Q: What surface of the target does the binder cover?

A: The target is a YceI family protein from Halomonadaceae. The binder, an 87-residue minibinder, lies across a sheet of its strands and the neighboring loops, where hydrophobic side chains mix with polar and charged ones. All structures and binding changes here come from computer prediction, not experiment.

Q: The target sequence is: MRHWGAILLGTILAAGLWSSPAAAERLEGELDGAEREWFILREDGDASATFTDMGGGDFHIDIVGFVDPDGRKSRDSLSISVALKDGEVAHYDILNLIGTSAMPPVYTSEGADVRLTLESFAVDGGIARVVGRVQGTLALQEALGEEPNLEEGVDVAVEFDIAASRIEY

The starting binder, our first reference, is: MEEKESLVPLRFYIDGQPYTLPAYAPKEEAKKLKELQKGEYIILDIKDFYKEFDPKELSKMDDEELAKFFVKNIDKIKELNEKIEKK

Predicted structure:
Amino acid sequence: MRHWGAILLGTILAAGLWSSPAAAERLEGELDGAEREWFILREDGDASATFTDMGGGDFHIDIVGFVDPDGRKSRDSLSISVALKDGEVAHYDILNLIGTSAMPPVYTSEGADVRLTLESFAVDGGIARVVGRVQGTLALQEALGEEPNLEEGVDVAVEFDIAASRIEY
Amino acid sequence: MEEKESLVPLRFYIDGQPYTLPAYAPKEEAKKLKELQKGEYIILDIKDFYKEFDPKELSKMDDEELAKFFVKNIDKIKELNEKIEKK
């Protein structure tokens, strides 16, 4: 019997009862009122979800979810960065790309009304289980150097239970 | 004889706006990107950044192109980052 990271209950229905032979790790929920999912990529020792041990019990977590599970393309991706100090979230940044570029326009947590909740961060050697959610409204930044605009933002409600790979700098 | 690329999460702030960019780069370039970061965000002043790089051209780049752009311009990016440290 094996424990998996549970995909949380945000979705009611059991549309498919078929077990996939290998479930891709993902973030899922709603963006702008529509159901959305983003996949965590992992191949040949590379991972789009990582953590770094900063020493003293502090960690930095980086999660990049891709719309295309096969993909090198960051179109509409969701990026979450979290700084942990003394087991608590000290800082976080969230980006949702509008298209294929991390350069504005983008939806950002800067100047926004969004909250990250980290429910679990459990390290086991070179892997950590990261469980959490993001909920609220991301702000639209139209161009570098311009203030993000919350009134033109996007509502987001996303949950994740994924594995992050350790990296050293 | 291999053209394998490594995935390097590239982290930087431009004018307080954070980015995490999954950069695919050849092995030597990936090493340079890792050394530039050393576990921290690269911090860039937007005024100095715009003097060196055209924002209209940057806004047209997808993330693959943007990663190659940062690799190509890594020495200038490093110079801009060090300039902030002297302020």

Binder P22, in strand 2, rests on target V64 and F66, while A67, in helix 4, has no steady target contact. What do P22A and A67L do?

A: They are predicted to boost binding, and this design becomes the reference. A22 keeps both partners, and L67 makes no stable contact. Alanine may suit the strand better because it restores the backbone NH that proline lacks, though either mutation could be responsible.

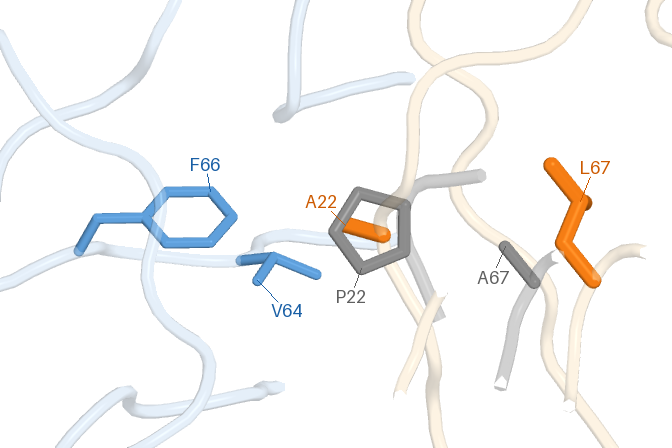
P22A and A67L with target V64 and F66; close-ups show old side chains in gray, new ones in orange and target residues in blue. In every panel, a dashed line is a polar contact in that particular model; a bond that most other predictions lack is treated as absent in the text.

Q: What about A22G, at that same hydrophobic patch, with E2K in a loop that has no steady hold on the target?

A: The design scores below the reference. G22 only grazes target F66 and S74, and K2 finds no partner. Glycine probably gives up useful packing and loosens the strand.

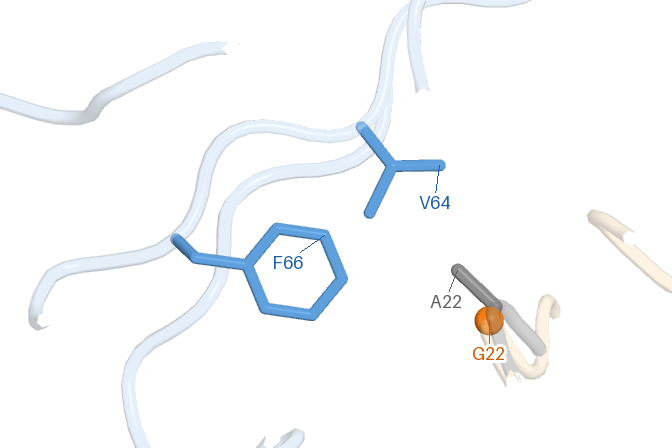
A22G beside target V64 and F66.

Q: And E2K paired with E35D, where helix 1 touches target Y169?

A: Predicted affinity is about the same, so the reference stays. D35 loses that contact at no apparent cost. Since E2K is tolerated here, A22G is the likelier cause of the previous drop.

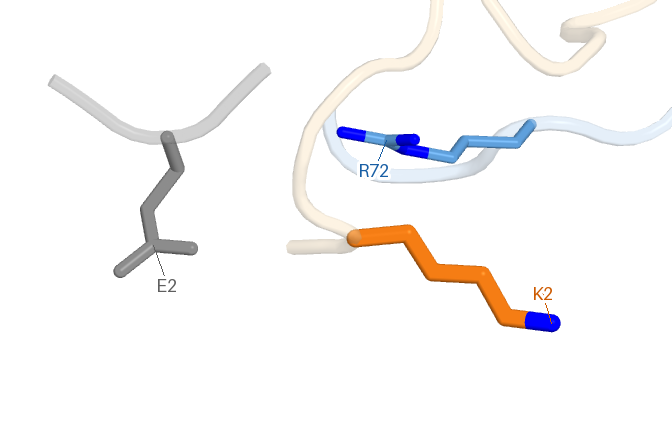
E2K and target R72, with the old binder overlaid on the new pose.

Q: Binder P9, in strand 1, brushes target A47 and T50, and I46, in helix 2, has no regular partner. How do P9V and I46E fare?

A: Predicted affinity is higher, and both are carried forward. V9 packs against target V64, while E46 only skims target G145. Valine favors strands and offers a hydrophobic contact, making it the more plausible contributor, although it is not tested alone.

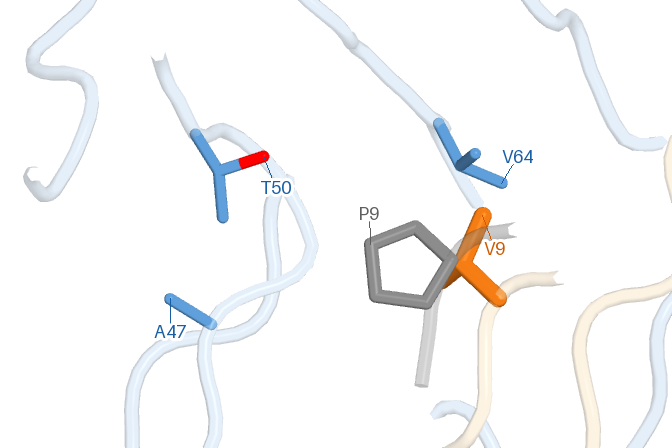
P9V with target A47, T50 and V64.

Q: Binder T20, in strand 2, hydrogen-bonds to target S79, and the binder's loop residue D62 lightly touches target T100 and S101. What of T20F with D62Y?

A: Predicted binding is essentially unchanged, and neither is kept. F20 spreads over target V64, S79, L95 and L97, and Y62 meets target T100. The added packing may merely offset the lost hydrogen bond and contacts lost elsewhere.

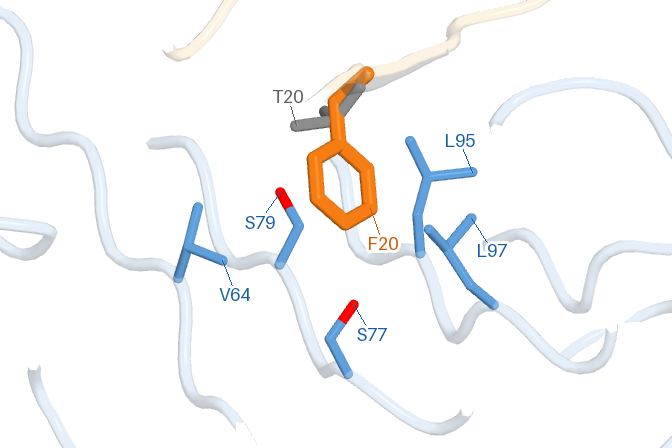
T20F among target V64, S77, S79, L95 and L97.

Q: Y13N changes a strand 1 hydrogen bond partner of target D93, and L58E changes a helix 3 residue lying against target L144. What happens?

A: The design scores level with the reference, which stands. Neither new residue holds a target contact, so the old contacts look dispensable, though new ones elsewhere, including binder R11 with target H60, may compensate.

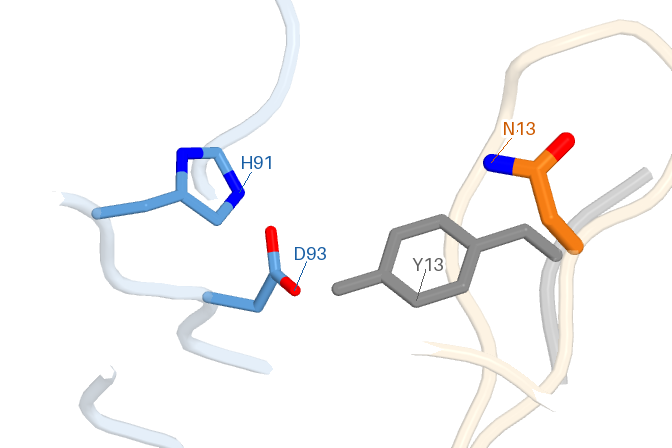
Y13N near target H91 and D93.

Q: Binder E5, in strand 1, forms a salt bridge with target R72, and loop residue K38 grazes target Y169. What about E5V and K38P?

A: The pair is expected to hurt binding. V5 cannot pair with the arginine's charge, and binder L7 loses its backbone hydrogen bond to target D46. P38 still just brushes Y169. The missing salt bridge is a reasonable explanation, but proline could also strain the loop.

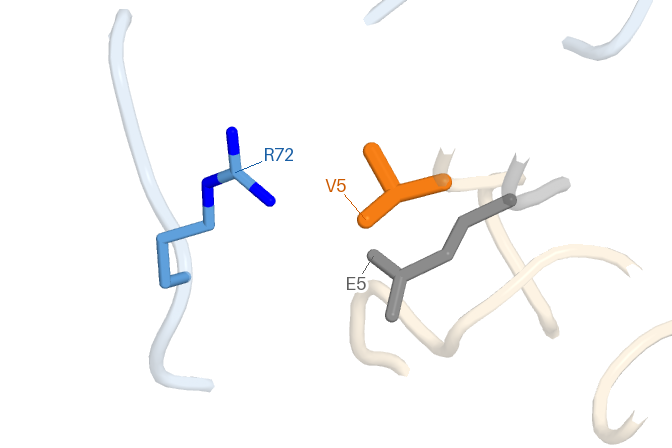
E5V beside target R72.

Q: Binder R11, in strand 1, makes a salt bridge with target D62 and touches S81. Binder Y19, in strand 2, lies against target P104 and L144 and hydrogen-bonds to Q141. Binder S59, in helix 3, skims target M103 and L144. What do R11L, Y19A and S59L do?

A: They are predicted to diminish binding sharply. The binder has no reliable placement, so new contacts cannot be read. Removing a charge pair and an aromatic ring together probably takes away too much support.

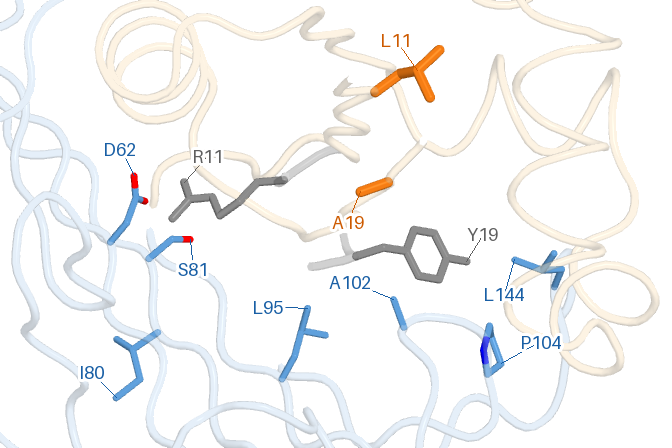
Y19A and R11L, overlaid on the earlier design's pose, with target D62, S81, P104 and L144.

Q: Binder P18, in strand 2, sits on target D93, L95 and E110, and loop residue G16 is just within reach of E110. How about G16K with P18W?

A: The design scores far below the reference. W18 retains only D93, and K16 forms no salt bridge with E110. The binder's hydrogen bonds from L7 and Y13 also disappear. Tryptophan may be too bulky here, or the loop may need glycine's flexibility.

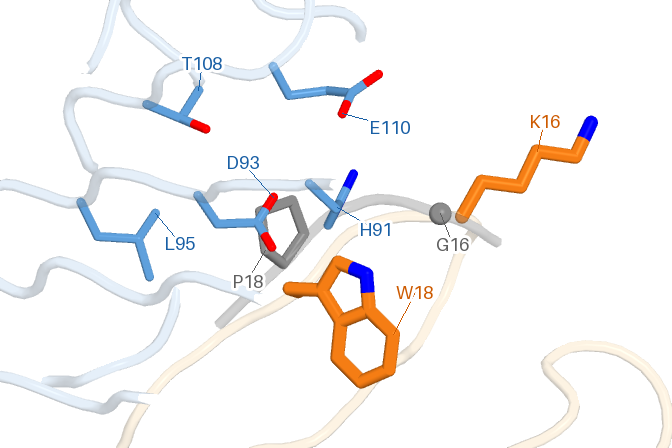
P18W and G16K with target D93, L95 and E110.

Q: Binder F12, in strand 1, contacts target M103, T20 bonds to target S79, and loop residue G39 passes close to target M54, H60 and Y169. What follows from F12L, T20W and G39V?

A: Predicted affinity is much lower, and no convincing pose emerges. Position 20 accepts phenylalanine, so a ring alone is unlikely to be the problem. Tryptophan's extra size, weaker packing at 12 or crowding at 39 could each contribute.

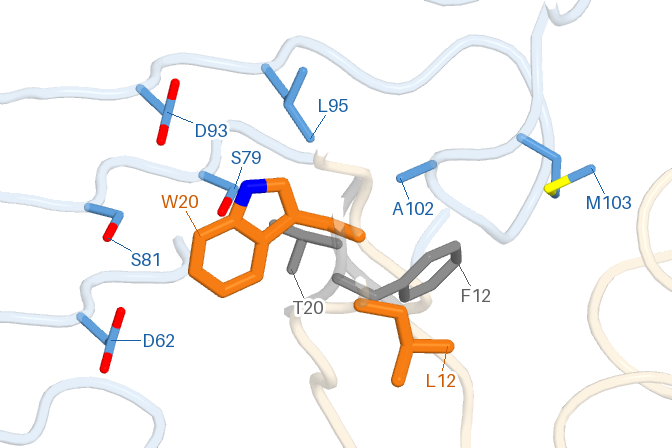
T20W and F12L with target S79, L95 and M103.

Q: Binder L7, in strand 1, rests on target D46 and S48, with a backbone hydrogen bond to D46. What if L7A accompanies R11L, at the salt bridge to target D62?

A: This is expected to reduce affinity greatly. A7 scarcely reaches D46, and L11 only grazes target H60, D62 and S81. Strand 1 seems to lose two footholds. Alanine retains the backbone groups, so leucine's packing may be what positions them for bonding.

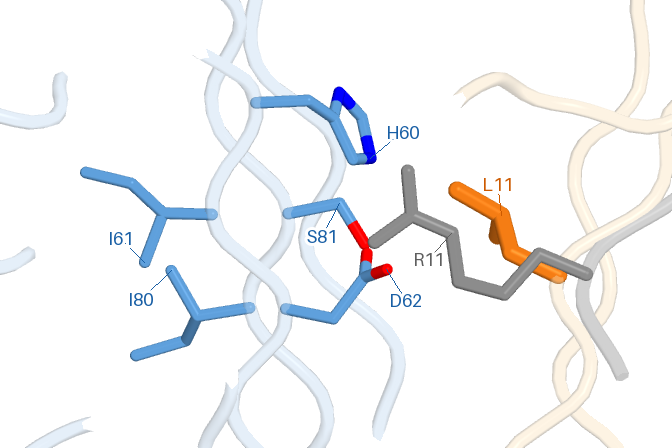
R11L with target H60, D62 and S81.

Q: Y19F removes the hydroxyl from the ring beside target P104, Q141 and L144, and E40M changes a loop residue that brushes target M54. What is the result?

A: The design scores below the reference. F19 packs against target M103, P104 and L144 but loses the hydrogen bond to Q141. M40 gains contact with target M54, H60 and Y169. The hydroxyl may matter more than that added packing, though methionine could carry its own cost.

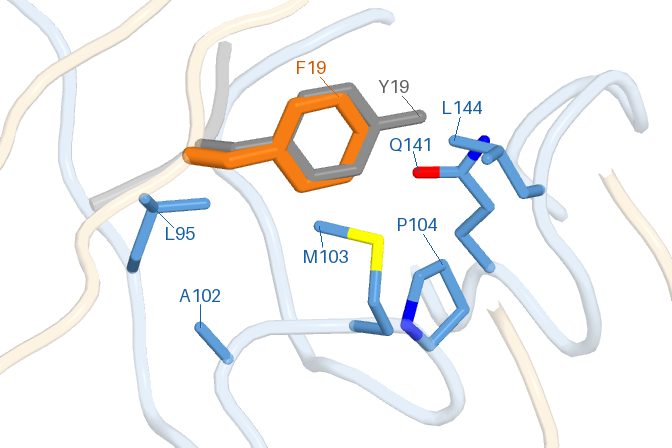
Y19F with target M103, P104, Q141 and L144.

Q: What about Y19N at that site, together with L7A beside target D46 and S48?

A: They are predicted to diminish binding severely, leaving no dependable pose. Asparagine can form hydrogen bonds, but it lacks tyrosine's reach and broad ring. L7A may account for some or all of the drop.

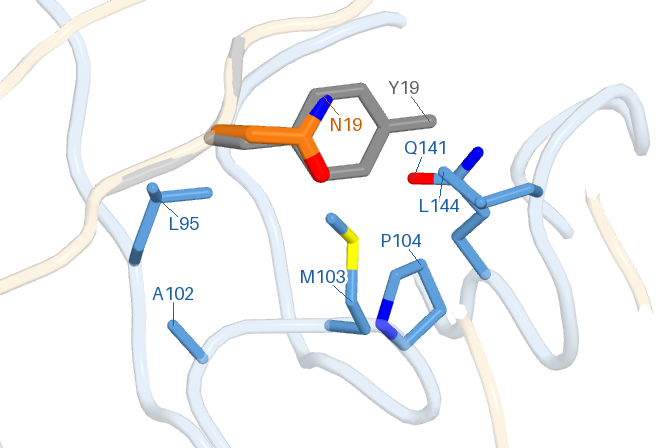
Y19N with target P104, Q141 and L144.

Q: Binder I43, in strand 3, and I84 and E85, in helix 4, have no steady target contacts. What do I43L, I84Y and E85K do?

A: They are expected to enhance affinity, and this design becomes the reference. None of the new residues engages the target, although binder K4 gains a salt bridge with target D44. The effect may be indirect; the contacts do not show which mutation is responsible.

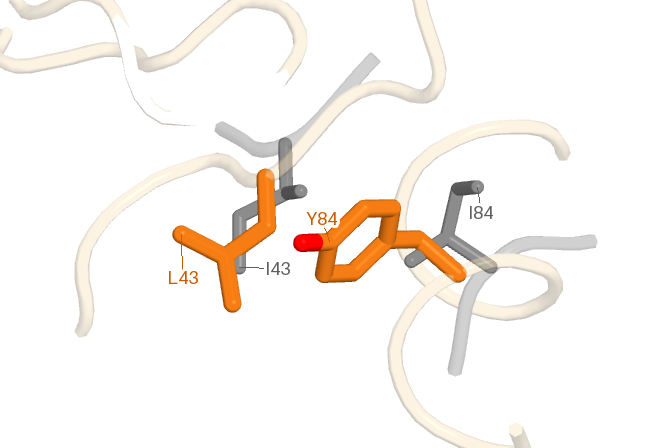
I43L and I84Y, with no target residue close enough to draw.

Q: Binder S6, in strand 1, lightly touches target D46, and P55, in helix 3, leans on target L144. How do S6K and P55L fare?

A: Predicted affinity is lower. K6 lies against D46 without forming a salt bridge, and L55 keeps L144. Elsewhere, binder P18 loses target L95 and binder Y41 loses target D62, suggesting a shift in how the binder sits.

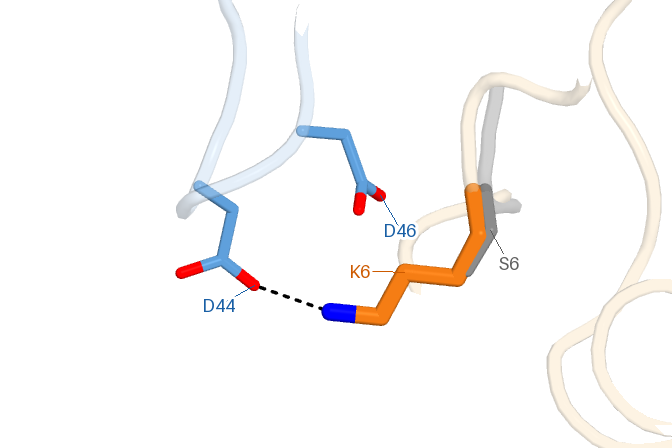
S6K near target D44 and D46.

Q: In this reference, binder R11 hydrogen-bonds to target S79 and touches S81. Binder P18 still meets target D93, L95 and E110, and Q37, in helix 1, grazes target Y169. What about R11Q, P18D and Q37L?

A: They are expected to hurt binding badly, and the binder's position becomes uncertain. Aspartate at 18 would face two acidic target residues, inviting repulsion, while glutamine lacks arginine's charge and length. Their separate effects are unknown.

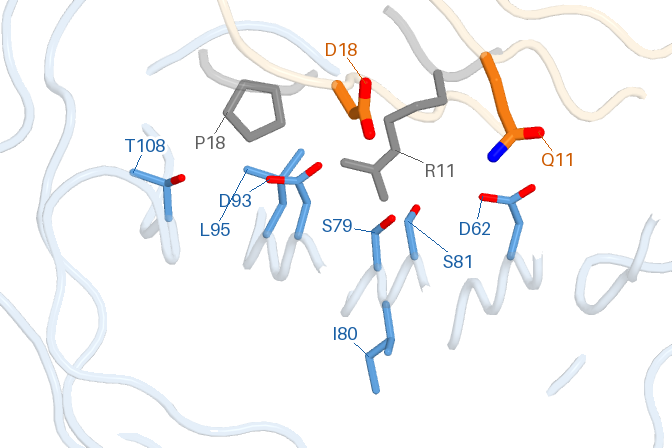
R11Q and P18D with target D62, S79, S81, D93 and L95.

Q: Binder T20 bonds to target S79, A22 touches target F66, and loop residue Y41 lies on target H60 and hydrogen-bonds to target D62. What do T20V, A22K and Y41F do?

A: Predicted affinity holds about steady, so the reference stays. V20 meets target L95, and F41 keeps only H60. K22 runs along target V64, F66 and S74 and hydrogen-bonds to S77, perhaps offsetting the lost polar contacts. Binder K4's salt bridge also vanishes, so it may not be essential.

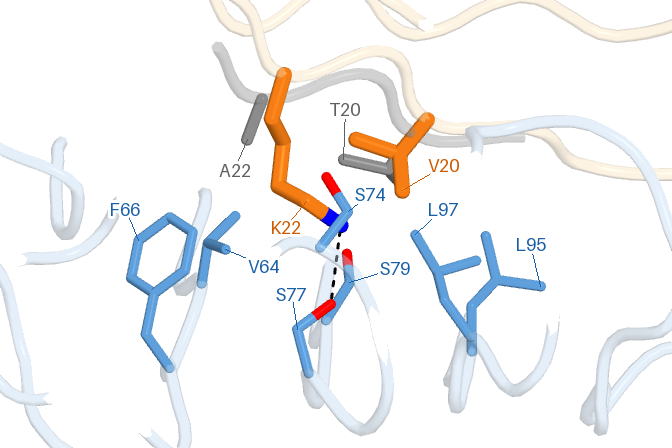
A22K and T20V with target V64, F66, S74, S77, S79 and L95.

Q: Which design is best overall?

A: The one carrying P9V, P22A, I43L, I46E, A67L, I84Y and E85K. It scores far above the start, with a confidently predicted interface. Its sequence is: MEEKESLVVLRFYIDGQPYTLAAYAPKEEAKKLKELQKGEYILLDEKDFYKEFDPKELSKMDDEELLKFFVKNIDKIKELNEKYKKK

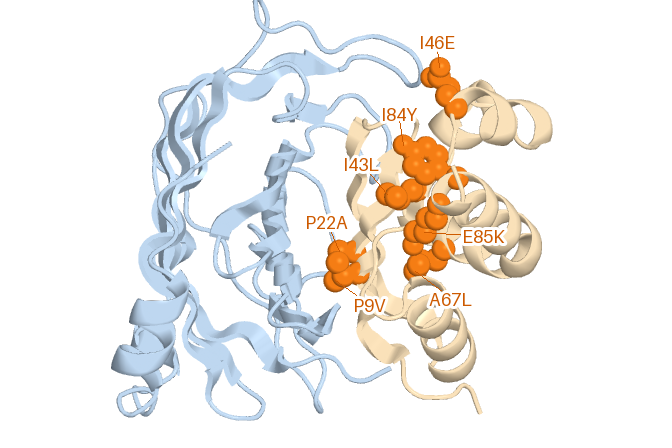
The whole final complex, with the target in pale blue, the binder in pale orange and side chains that differ from the start as orange spheres.

Q: What does this target want from a binder?

A: The predictions favor an interface carried by binder strands 1 and 2, though every design combines mutations, so individual roles are inferred. Strand 1 does best with an acid at 5 facing target R72, leucine at 7 beside target D46, valine at 9 on target V64, and arginine at 11 near target D62, S79 and S81. Strand 2 favors compact proline at 18 over target L95, and tyrosine at 19, with its ring on target P104 and L144 and its hydroxyl toward Q141.

Position 22 appears to need a side chain against target F66, with alanine sufficient and lysine tolerated. Positions 13, 20 and 58 look more forgiving. The predictions argue against glycine at 22, tryptophan at 18 or 20, an acid at 18, and shortening the side chains at 7, 11 or 19. Extra contacts alone do not assure higher predicted affinity, and mutations away from the interface can raise it.